# Mutating a minibinder against the phenylacetic acid degradation protein PaaI

The site on PaaI, from a Deltaproteobacteria bacterium, poses a problem of mixed chemistry. An aromatic side chain lies among charged helical residues, and the neighboring strands present acids and arginines together. A binder must cover the nonpolar surface while compensating any polar groups it shields from water.

Target sequence: MMPPSQDHEWIKELFFRAAFVRDMGIELTCVGEDYVETALDITGRMTQQDGFVHAGVLATLADHTGGGAGWTACRRDQTVLSVEFKISMLRPAMGPRLRCRAEVIRAGKSVIFTEATVLGGDGREVARLTQTLAVVPIGIGNR

Starting 92-residue minibinder: MSKFKIIIKKDGDGVLLSIKDLKTGQEVWRYFPPSQKEYLSLKIAVERMLSNFDLTKEDREYLAKIIAEAVAAAFNAKSGTVTEIIIEAEKN

This is the structural model for those sequences.
Amino acid sequence: MMPPSQDHEWIKELFFRAAFVRDMGIELTCVGEDYVETALDITGRMTQQDGFVHAGVLATLADHTGGGAGWTACRRDQTVLSVEFKISMLRPAMGPRLRCRAEVIRAGKSVIFTEATVLGGDGREVARLTQTLAVVPIGIGNR
Amino acid sequence: MSKFKIIIKKDGDGVLLSIKDLKTGQEVWRYFPPSQKEYLSLKIAVERMLSNFDLTKEDREYLAKIIAEAVAAAFNAKSGTVTEIIIEAEKN
């Protein structure tokens, strides 16, 4: 099995290819050997009717961070697609800033399992996501 | 006493920014769509990115001005253009 790239510059570029992610203002703060860390400043457009961070924002942050972690276990000619994820909303989430860390739990040839933890503005865990990713070849038009 | 490597890449219609503390190796990345190209919006966002580093408020504001100006200028560049800046936040 080929070891993952330690340079990880290509992961940083892949992380920001998704237009939805580009518009949210997600910061990529660490790409490690088998993990990725992110942060997100919360704006008024991201809150739900009671002033807490919308669950969709939490899910997007955790899902994409999990995909980032999945890339650490891929070759440069591969990417990952989400097969399924489950997110547990553990506490009401507040800004001003969320932090997320996702790590590879197990990487096989065709499937990668990741887990992501989201911390609220007070540093407490507000959400946890588990994710199954399929490993696929990168398409020609996206290079 | 910090030294930073700033990489600014025009990527399609937007700009990808990297800020790396060369002493610690800590690095943060963020993409700016063309809807966020106005200088004041960029300066606020860059100041937030700089909050990932152990900097004084004065150094953070100084660096944010320089970096935001460079990012704003990069929106006018040809896609694929990369600009690298080395900045030292030194109190000497």

The effect of each mutation is inferred from how a predictive model rates the interface, so structures and outcomes are computed rather than measured.

Initially, the binder's third strand pairs with target Leu28 through the backbone of Trp29. Binder Leu16, Trp29 and Tyr31 gather around target Phe16, while the binder's first helix faces target Glu27, Asp41, Arg97 and Arg99. All mutations are in the binder, each trial is built on the running best, and only improvements are carried forward.

## Trial 1. Glu27Val and Ala45Asn

Glu27Val with Ala45Asn scores about level with the starting design. Valine gives up binder Glu27's salt bridge to target Lys12 but also removes a like charge near target Glu9, effects that may cancel. Position 45, in the first helix, makes no consistent contact as either residue.

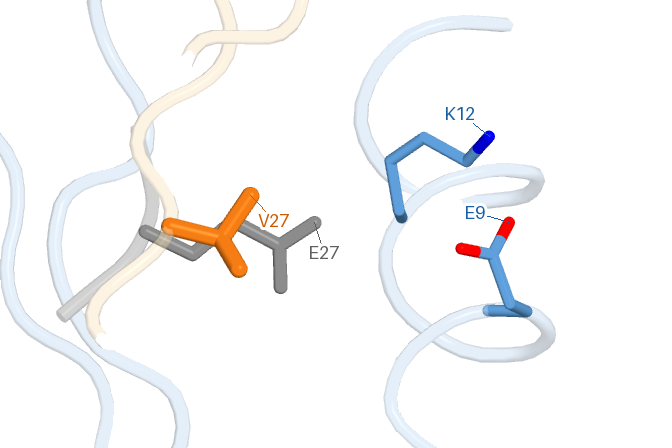
Glu27Val near target Glu9 and Lys12, with the old side chain gray, the new one orange and target residues blue. The close-ups each come from a single predicted structure, whose polar contacts are dashed; the discussion ignores those that don't recur across predictions.

## Trial 2. Asp11Glu and Arg48Lys

The calculation is indifferent to Asp11Glu with Arg48Lys, both of which conserve charge. On the first strand, Glu11 preserves the salt bridge to target Arg22. Lys48, in the first helix, still rests against target Asp41 but loses arginine's salt bridge, which therefore seems dispensable.

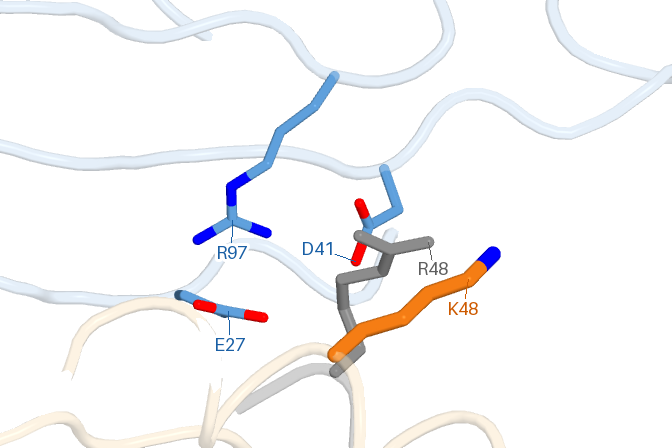
Arg48Lys with target Glu27, Asp41 and Arg97.

## Trial 3. Trp29Tyr and Asn52Ser

Trp29Tyr with Asn52Ser scores much like the starting design. Tyrosine keeps the strand pairing and the packing on target Lys12 and Phe16, and adds packing on target Leu28. The shorter Ser52 loses asparagine's hydrogen bonds to target Glu27, Arg97 and Arg99. A gain may offset a loss, or both may be small.

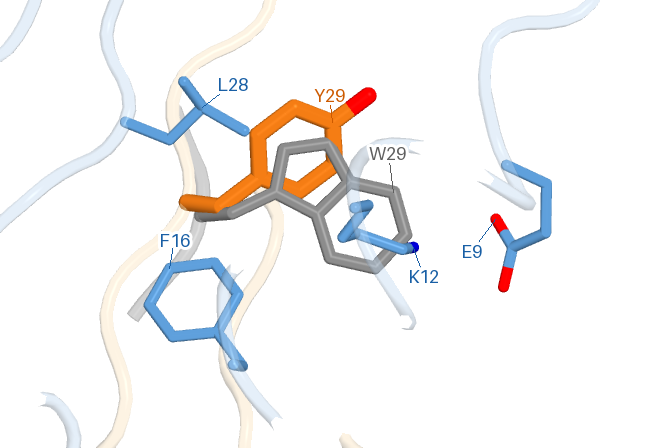
Trp29Tyr with target Glu9, Lys12, Phe16 and Leu28.

## Trial 4. Met49Lys and Ser51Gln

Met49Lys with Ser51Gln is strongly disfavored by the calculation. In the first helix, Met49 had packed against target Glu27, while Ser51 only grazed target Arg97. The variant cannot be placed reliably, so its contacts are unknown. Lysine might complement the glutamate, but could also be repelled by nearby arginines.

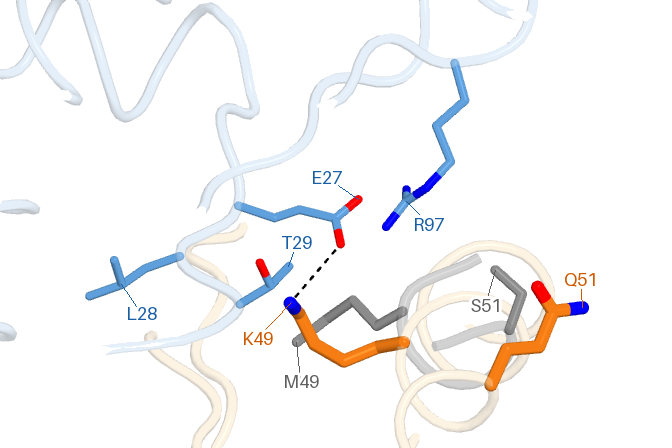
Met49Lys and Ser51Gln with target Glu27, Leu28, Thr29 and Arg97.

## Trial 5. Leu16Met and Trp29Tyr

Leu16Met with Trp29Tyr scores above the starting design and becomes the running best. Met16, on the second strand, packs on target Phe16 as leucine did, and Tyr29 again reaches target Leu28. Binder Glu27 no longer approaches target Glu9 or Lys12. Flexible methionine and the smaller ring may fit better around the phenylalanine, though neither mutation is isolated.

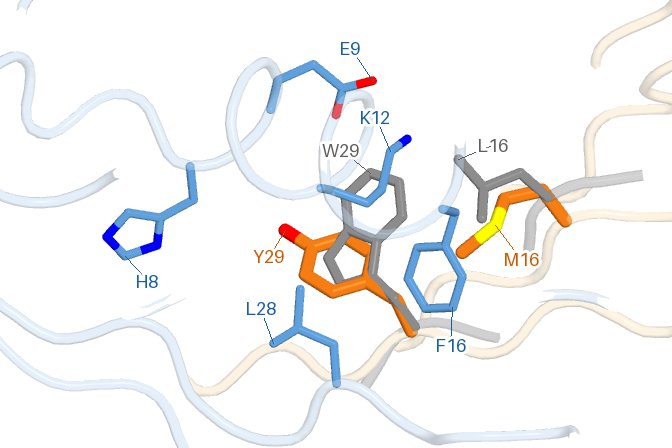
Trp29Tyr and Leu16Met with target His8, Glu9, Lys12, Phe16 and Leu28.

## Trial 6. Asn52Pro

Asn52Pro scores below the running best. The asparagine amide hydrogen-bonds to target Glu27 and Arg99, whereas proline makes no lasting contact. Since serine was tolerated in Trial 3, the lost bonds may not be the whole cause. Proline also lacks a backbone NH and may distort the helix.

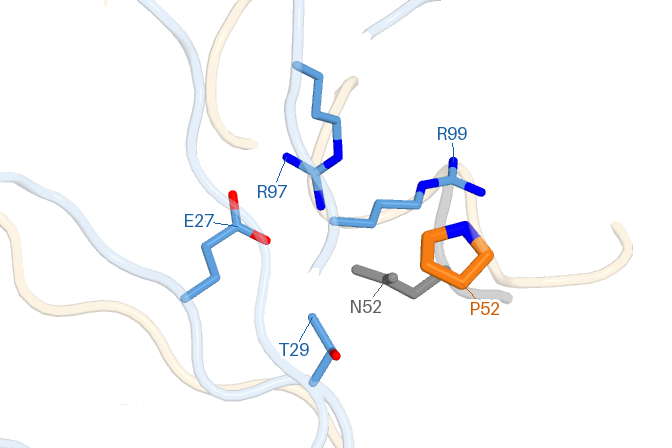
Asn52Pro with target Glu27, Thr29, Arg97 and Arg99.

## Trial 7. Gln26Lys, Tyr31Phe and Pro33Lys

Together, Gln26Lys, Tyr31Phe and Pro33Lys leave the outcome essentially unchanged. Phe31 retains tyrosine's packing on target Phe16 and Arg22, suggesting that the hydroxyl is unnecessary. Lys26 on the third strand and Lys33 in the following loop only skim target Thr29 and Asp23, respectively, much like the residues they replace.

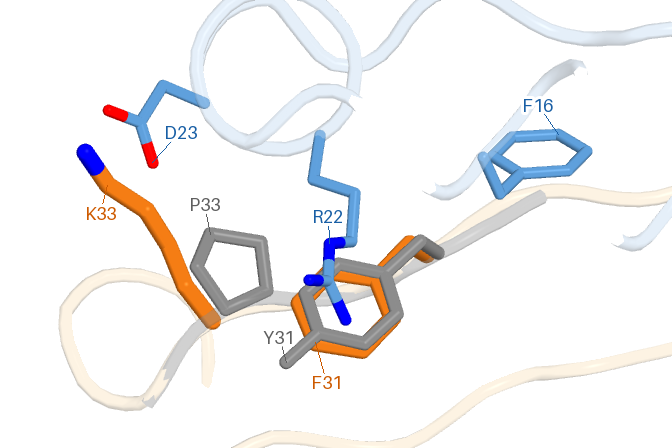
Tyr31Phe and Pro33Lys with target Phe16, Arg22 and Asp23.

## Trial 8. Ser18Glu and Glu27Gly

Ser18Glu with Glu27Gly is neither favored nor disfavored. On the second strand, Glu18 turns serine's glancing contact with target Lys12 into a salt bridge, but also lies near target Glu9, so attraction and repulsion probably balance. Binder Glu27 is by now peripheral, leaving glycine little contact to lose.

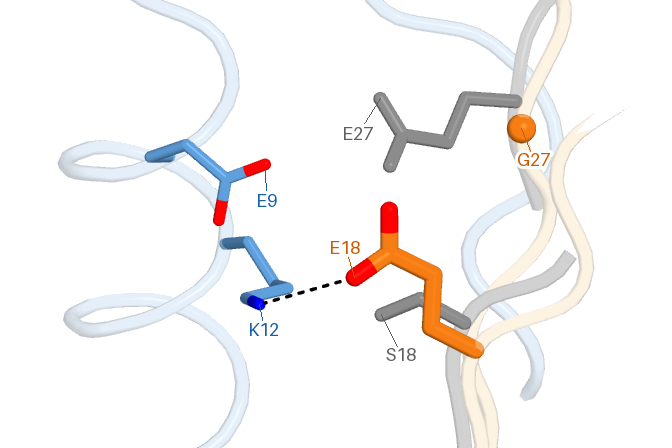
Glu27Gly and Ser18Glu with target Glu9 and Lys12.

## Trial 9. Arg48Asn

Arg48Asn is favored by the calculation and becomes the running best. In the preceding design, arginine merely packs on target Asp41. Asparagine keeps that packing, hydrogen-bonds to Asp41, and engages target Arg97 through packing and a backbone hydrogen bond. A short amide that both donates and accepts appears suited to this oppositely charged pair, even though binder Arg30 loses a salt bridge to target Glu27.

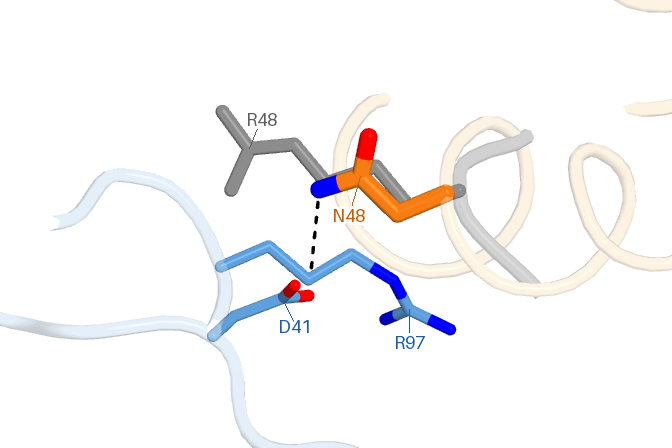
Arg48Asn with target Asp41 and Arg97.

## Trial 10. Tyr31Asn and Asn48Thr

Tyr31Asn with Asn48Thr scores far below the running best, and no dependable binding mode is predicted. The pair removes both the ring lying on target Phe16 and Arg22 and the amide linking target Asp41 and Arg97. Either loss could be responsible.

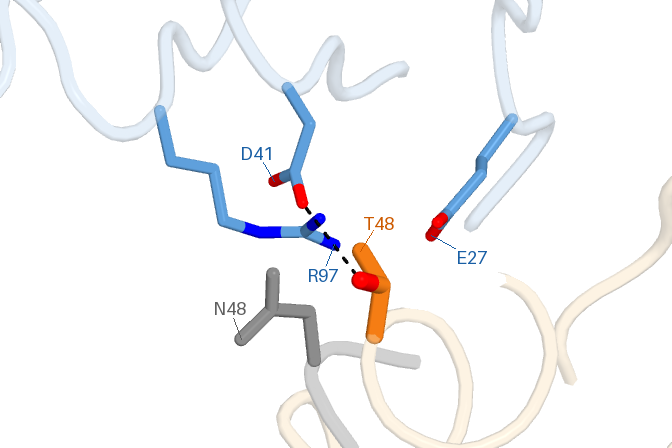
Asn48Thr with target Glu27, Asp41 and Arg97.

## Trial 11. Pro33His and Met49Asn

The calculation strongly disfavors Pro33His with Met49Asn. His33 stays marginal, brushing target Asp23, while Asn49 keeps the packing on target Glu27 and adds a hydrogen bond to it. These contacts do not explain the drop. Since position 33 tolerated lysine, the loss of methionine's nonpolar bulk is the likelier cause.

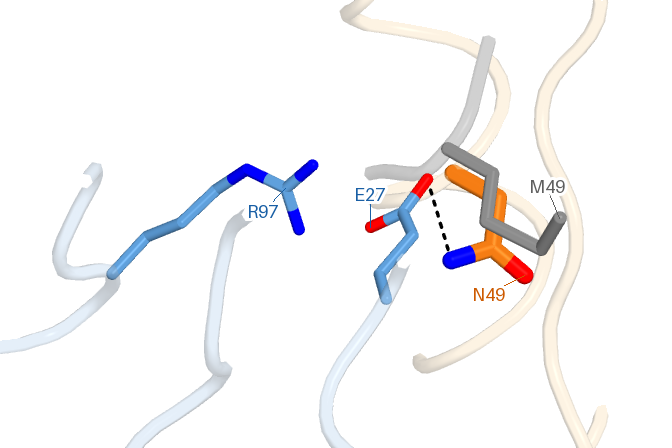
Met49Asn with target Glu27 and Arg97.

## Trial 12. Asp11His and Arg30Asp

Asp11His with Arg30Asp falls far below the running best, leaving the complex's geometry uncertain. Asp11 had formed a salt bridge with target Arg22. Arg30, on the third strand, had packed on target Glu27 and paired with target Asp41. Aspartate would face both acids with a like charge, although the mutation at position 11 may also contribute.

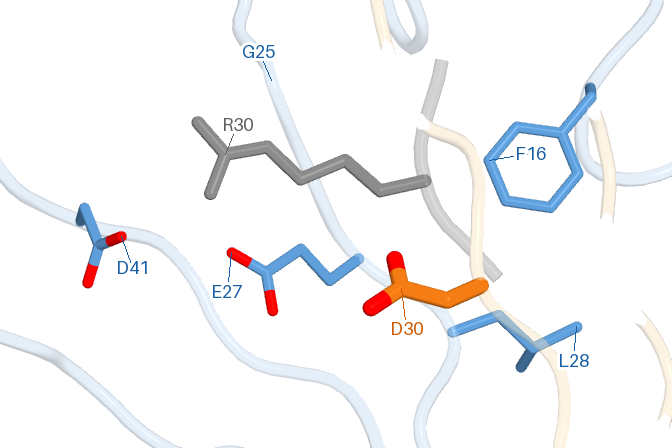
Arg30Asp with target Phe16, Gly25, Glu27, Leu28 and Asp41.

## Trial 13. Glu27Val, Ser51Thr and Leu63Asn

Glu27Val, Ser51Thr and Leu63Asn together score above the running best and are carried forward. Val27 touches the target only lightly, Thr51 keeps the hydrogen bond that serine now makes to target Arg99, and position 63, in the second helix, has no persistent contact before or after. Binder Arg30 regains its salt bridge to target Glu27. The benefit may be indirect, perhaps involving valine's preference for strands, but no single mutation can be credited.

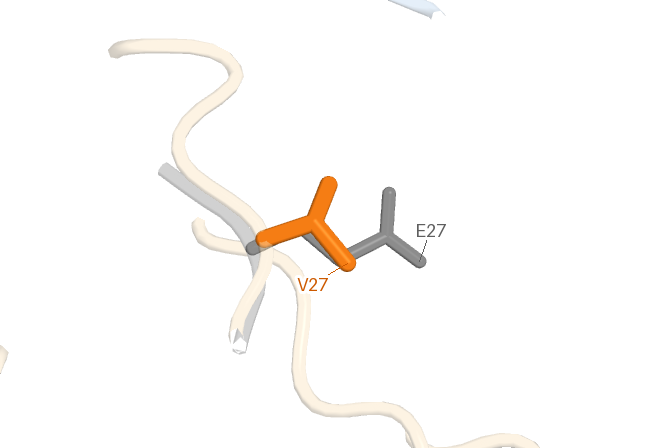
Glu27Val, with no target residue near enough to be drawn.

## Trial 14. Tyr29Val

Tyr29Val is disfavored by the calculation. Valine maintains the backbone pairing and still meets target Lys12 and Phe16, but no longer packs on target Leu28. A new hydrogen bond from binder Ser18 to target Lys12 does not compensate. The small side chain probably covers too little of this surface.

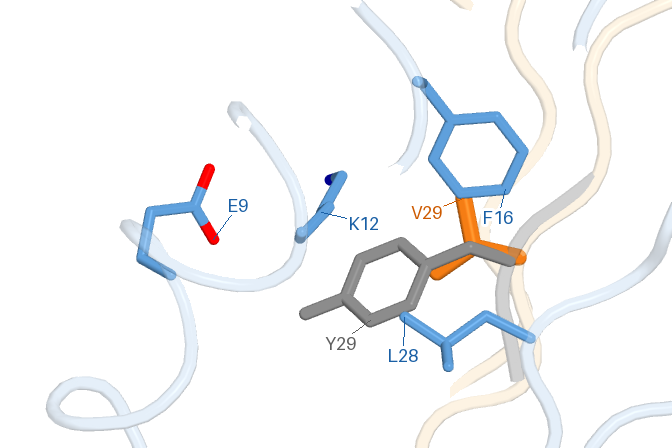
Tyr29Val with target Glu9, Lys12, Phe16 and Leu28.

## Trial 15. Tyr29Trp

Tyr29Trp, which restores the original residue, scores on a par with the running best. Tryptophan keeps tyrosine's contacts and extends to target His8, with no clear benefit. Either large aromatic seems adequate, which hints that Met16 contributed to the gain in Trial 5. Tyrosine is retained.

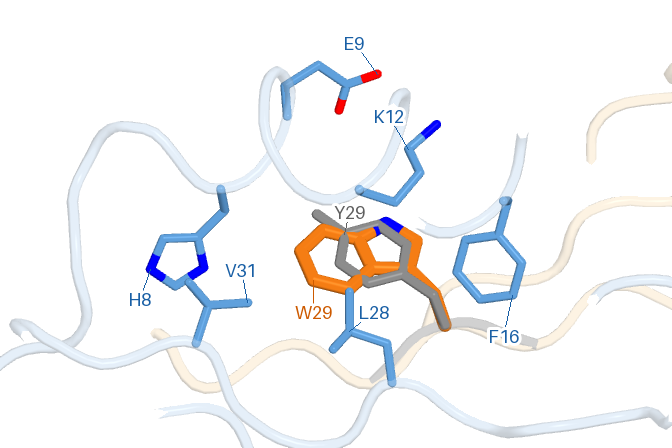
Tyr29Trp with target His8, Glu9, Lys12, Phe16, Leu28 and Val31.

## Trial 16. Val28Ile, Asn48Gln and Met49Gln

Val28Ile, Asn48Gln and Met49Gln together score far below the running best. Ile28 and Gln49 preserve packing on target Thr29 and Glu27, respectively. The longer Gln48 still touches target Asp41 but loses the hydrogen bond to it and the packing on target Arg97. Binder Thr51 also loses its bond to target Arg99, and binder Asn52 its packing on target Thr29. The helix seems less well seated, though the mutations' effects cannot be separated.

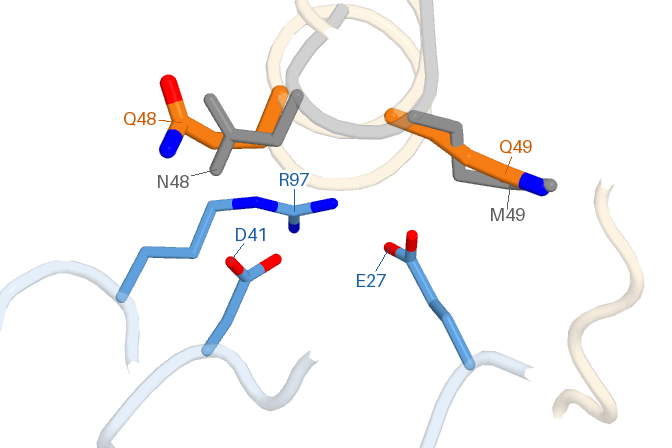
Asn48Gln and Met49Gln with target Glu27, Asp41 and Arg97.

## Trial 17. Arg30Glu

Arg30Glu alone is heavily disfavored, and the model finds no reliable placement for the binder. Arginine had formed salt bridges with target Glu27 and Asp41, despite lying near target Arg97. Reversing its charge presumably turns attraction to those acids into repulsion, which would also account for Trial 12.

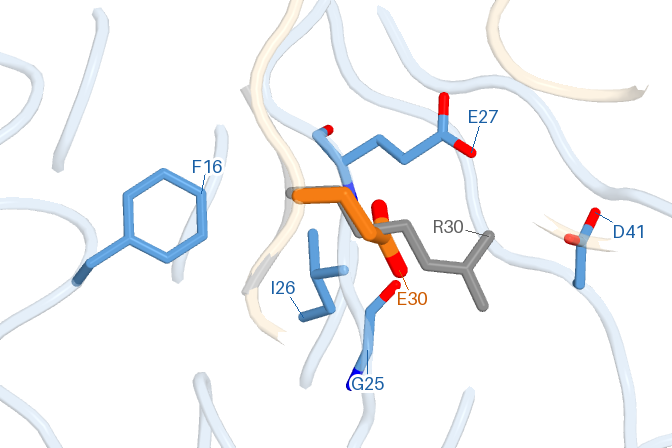
Arg30Glu, laid onto the earlier design's pose, with target Phe16, Gly25, Ile26, Glu27 and Asp41.

## Trial 18. Met16Arg, Ala45Leu and Asn48Met

Met16Arg, Ala45Leu and Asn48Met score far below the running best, with no trustworthy complex predicted. Arginine replaces a nonpolar partner of target Phe16, leucine adds bulk where alanine just reached target Glu27 and Asp41, and methionine cannot reproduce the amide's hydrogen bond to Asp41. Any of these could disrupt the interface.

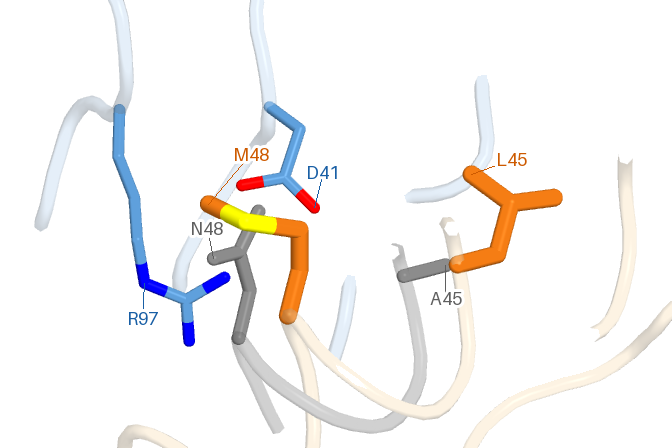
Asn48Met and Ala45Leu with target Asp41 and Arg97.

## The resulting design

The overall best comes from Trial 13 and carries Leu16Met, Glu27Val, Trp29Tyr, Arg48Asn, Ser51Thr and Leu63Asn. It scores far above the starting design, and its interface is predicted with confidence.

Final sequence: MSKFKIIIKKDGDGVMLSIKDLKTGQVVYRYFPPSQKEYLSLKIAVENMLTNFDLTKEDREYNAKIIAEAVAAAFNAKSGTVTEIIIEAEKN

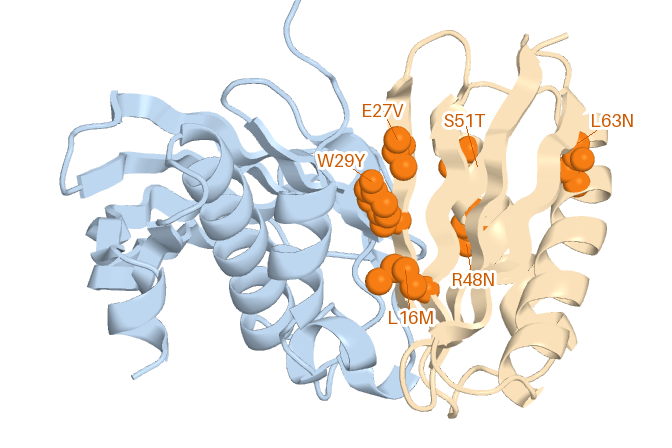
The whole final complex, with the target pale blue, the binder pale orange and side chains that differ from the start as orange spheres.

## What this target wants from a binder

The predictions favor a strand paired with target Leu28 and nonpolar cover for target Phe16. That cover comes from methionine at binder position 16, tyrosine or tryptophan at 29, and an aromatic ring at 31, with binder Val28 resting on target Thr29.

On the charged side, they favor arginine at binder position 30, facing target Glu27 and Asp41, and asparagine at 48, between target Asp41 and Arg97. Methionine appears preferred at 49, although its polar replacements were only tried alongside other mutations. Small polar residues at 51 and 52 can hydrogen-bond to target Arg99.

The calculation argues against an acid at binder position 30, a small side chain such as valine at 29, and proline at 52. It shows no clear reward for a salt bridge to target Lys12, probably because target Glu9 lies so close.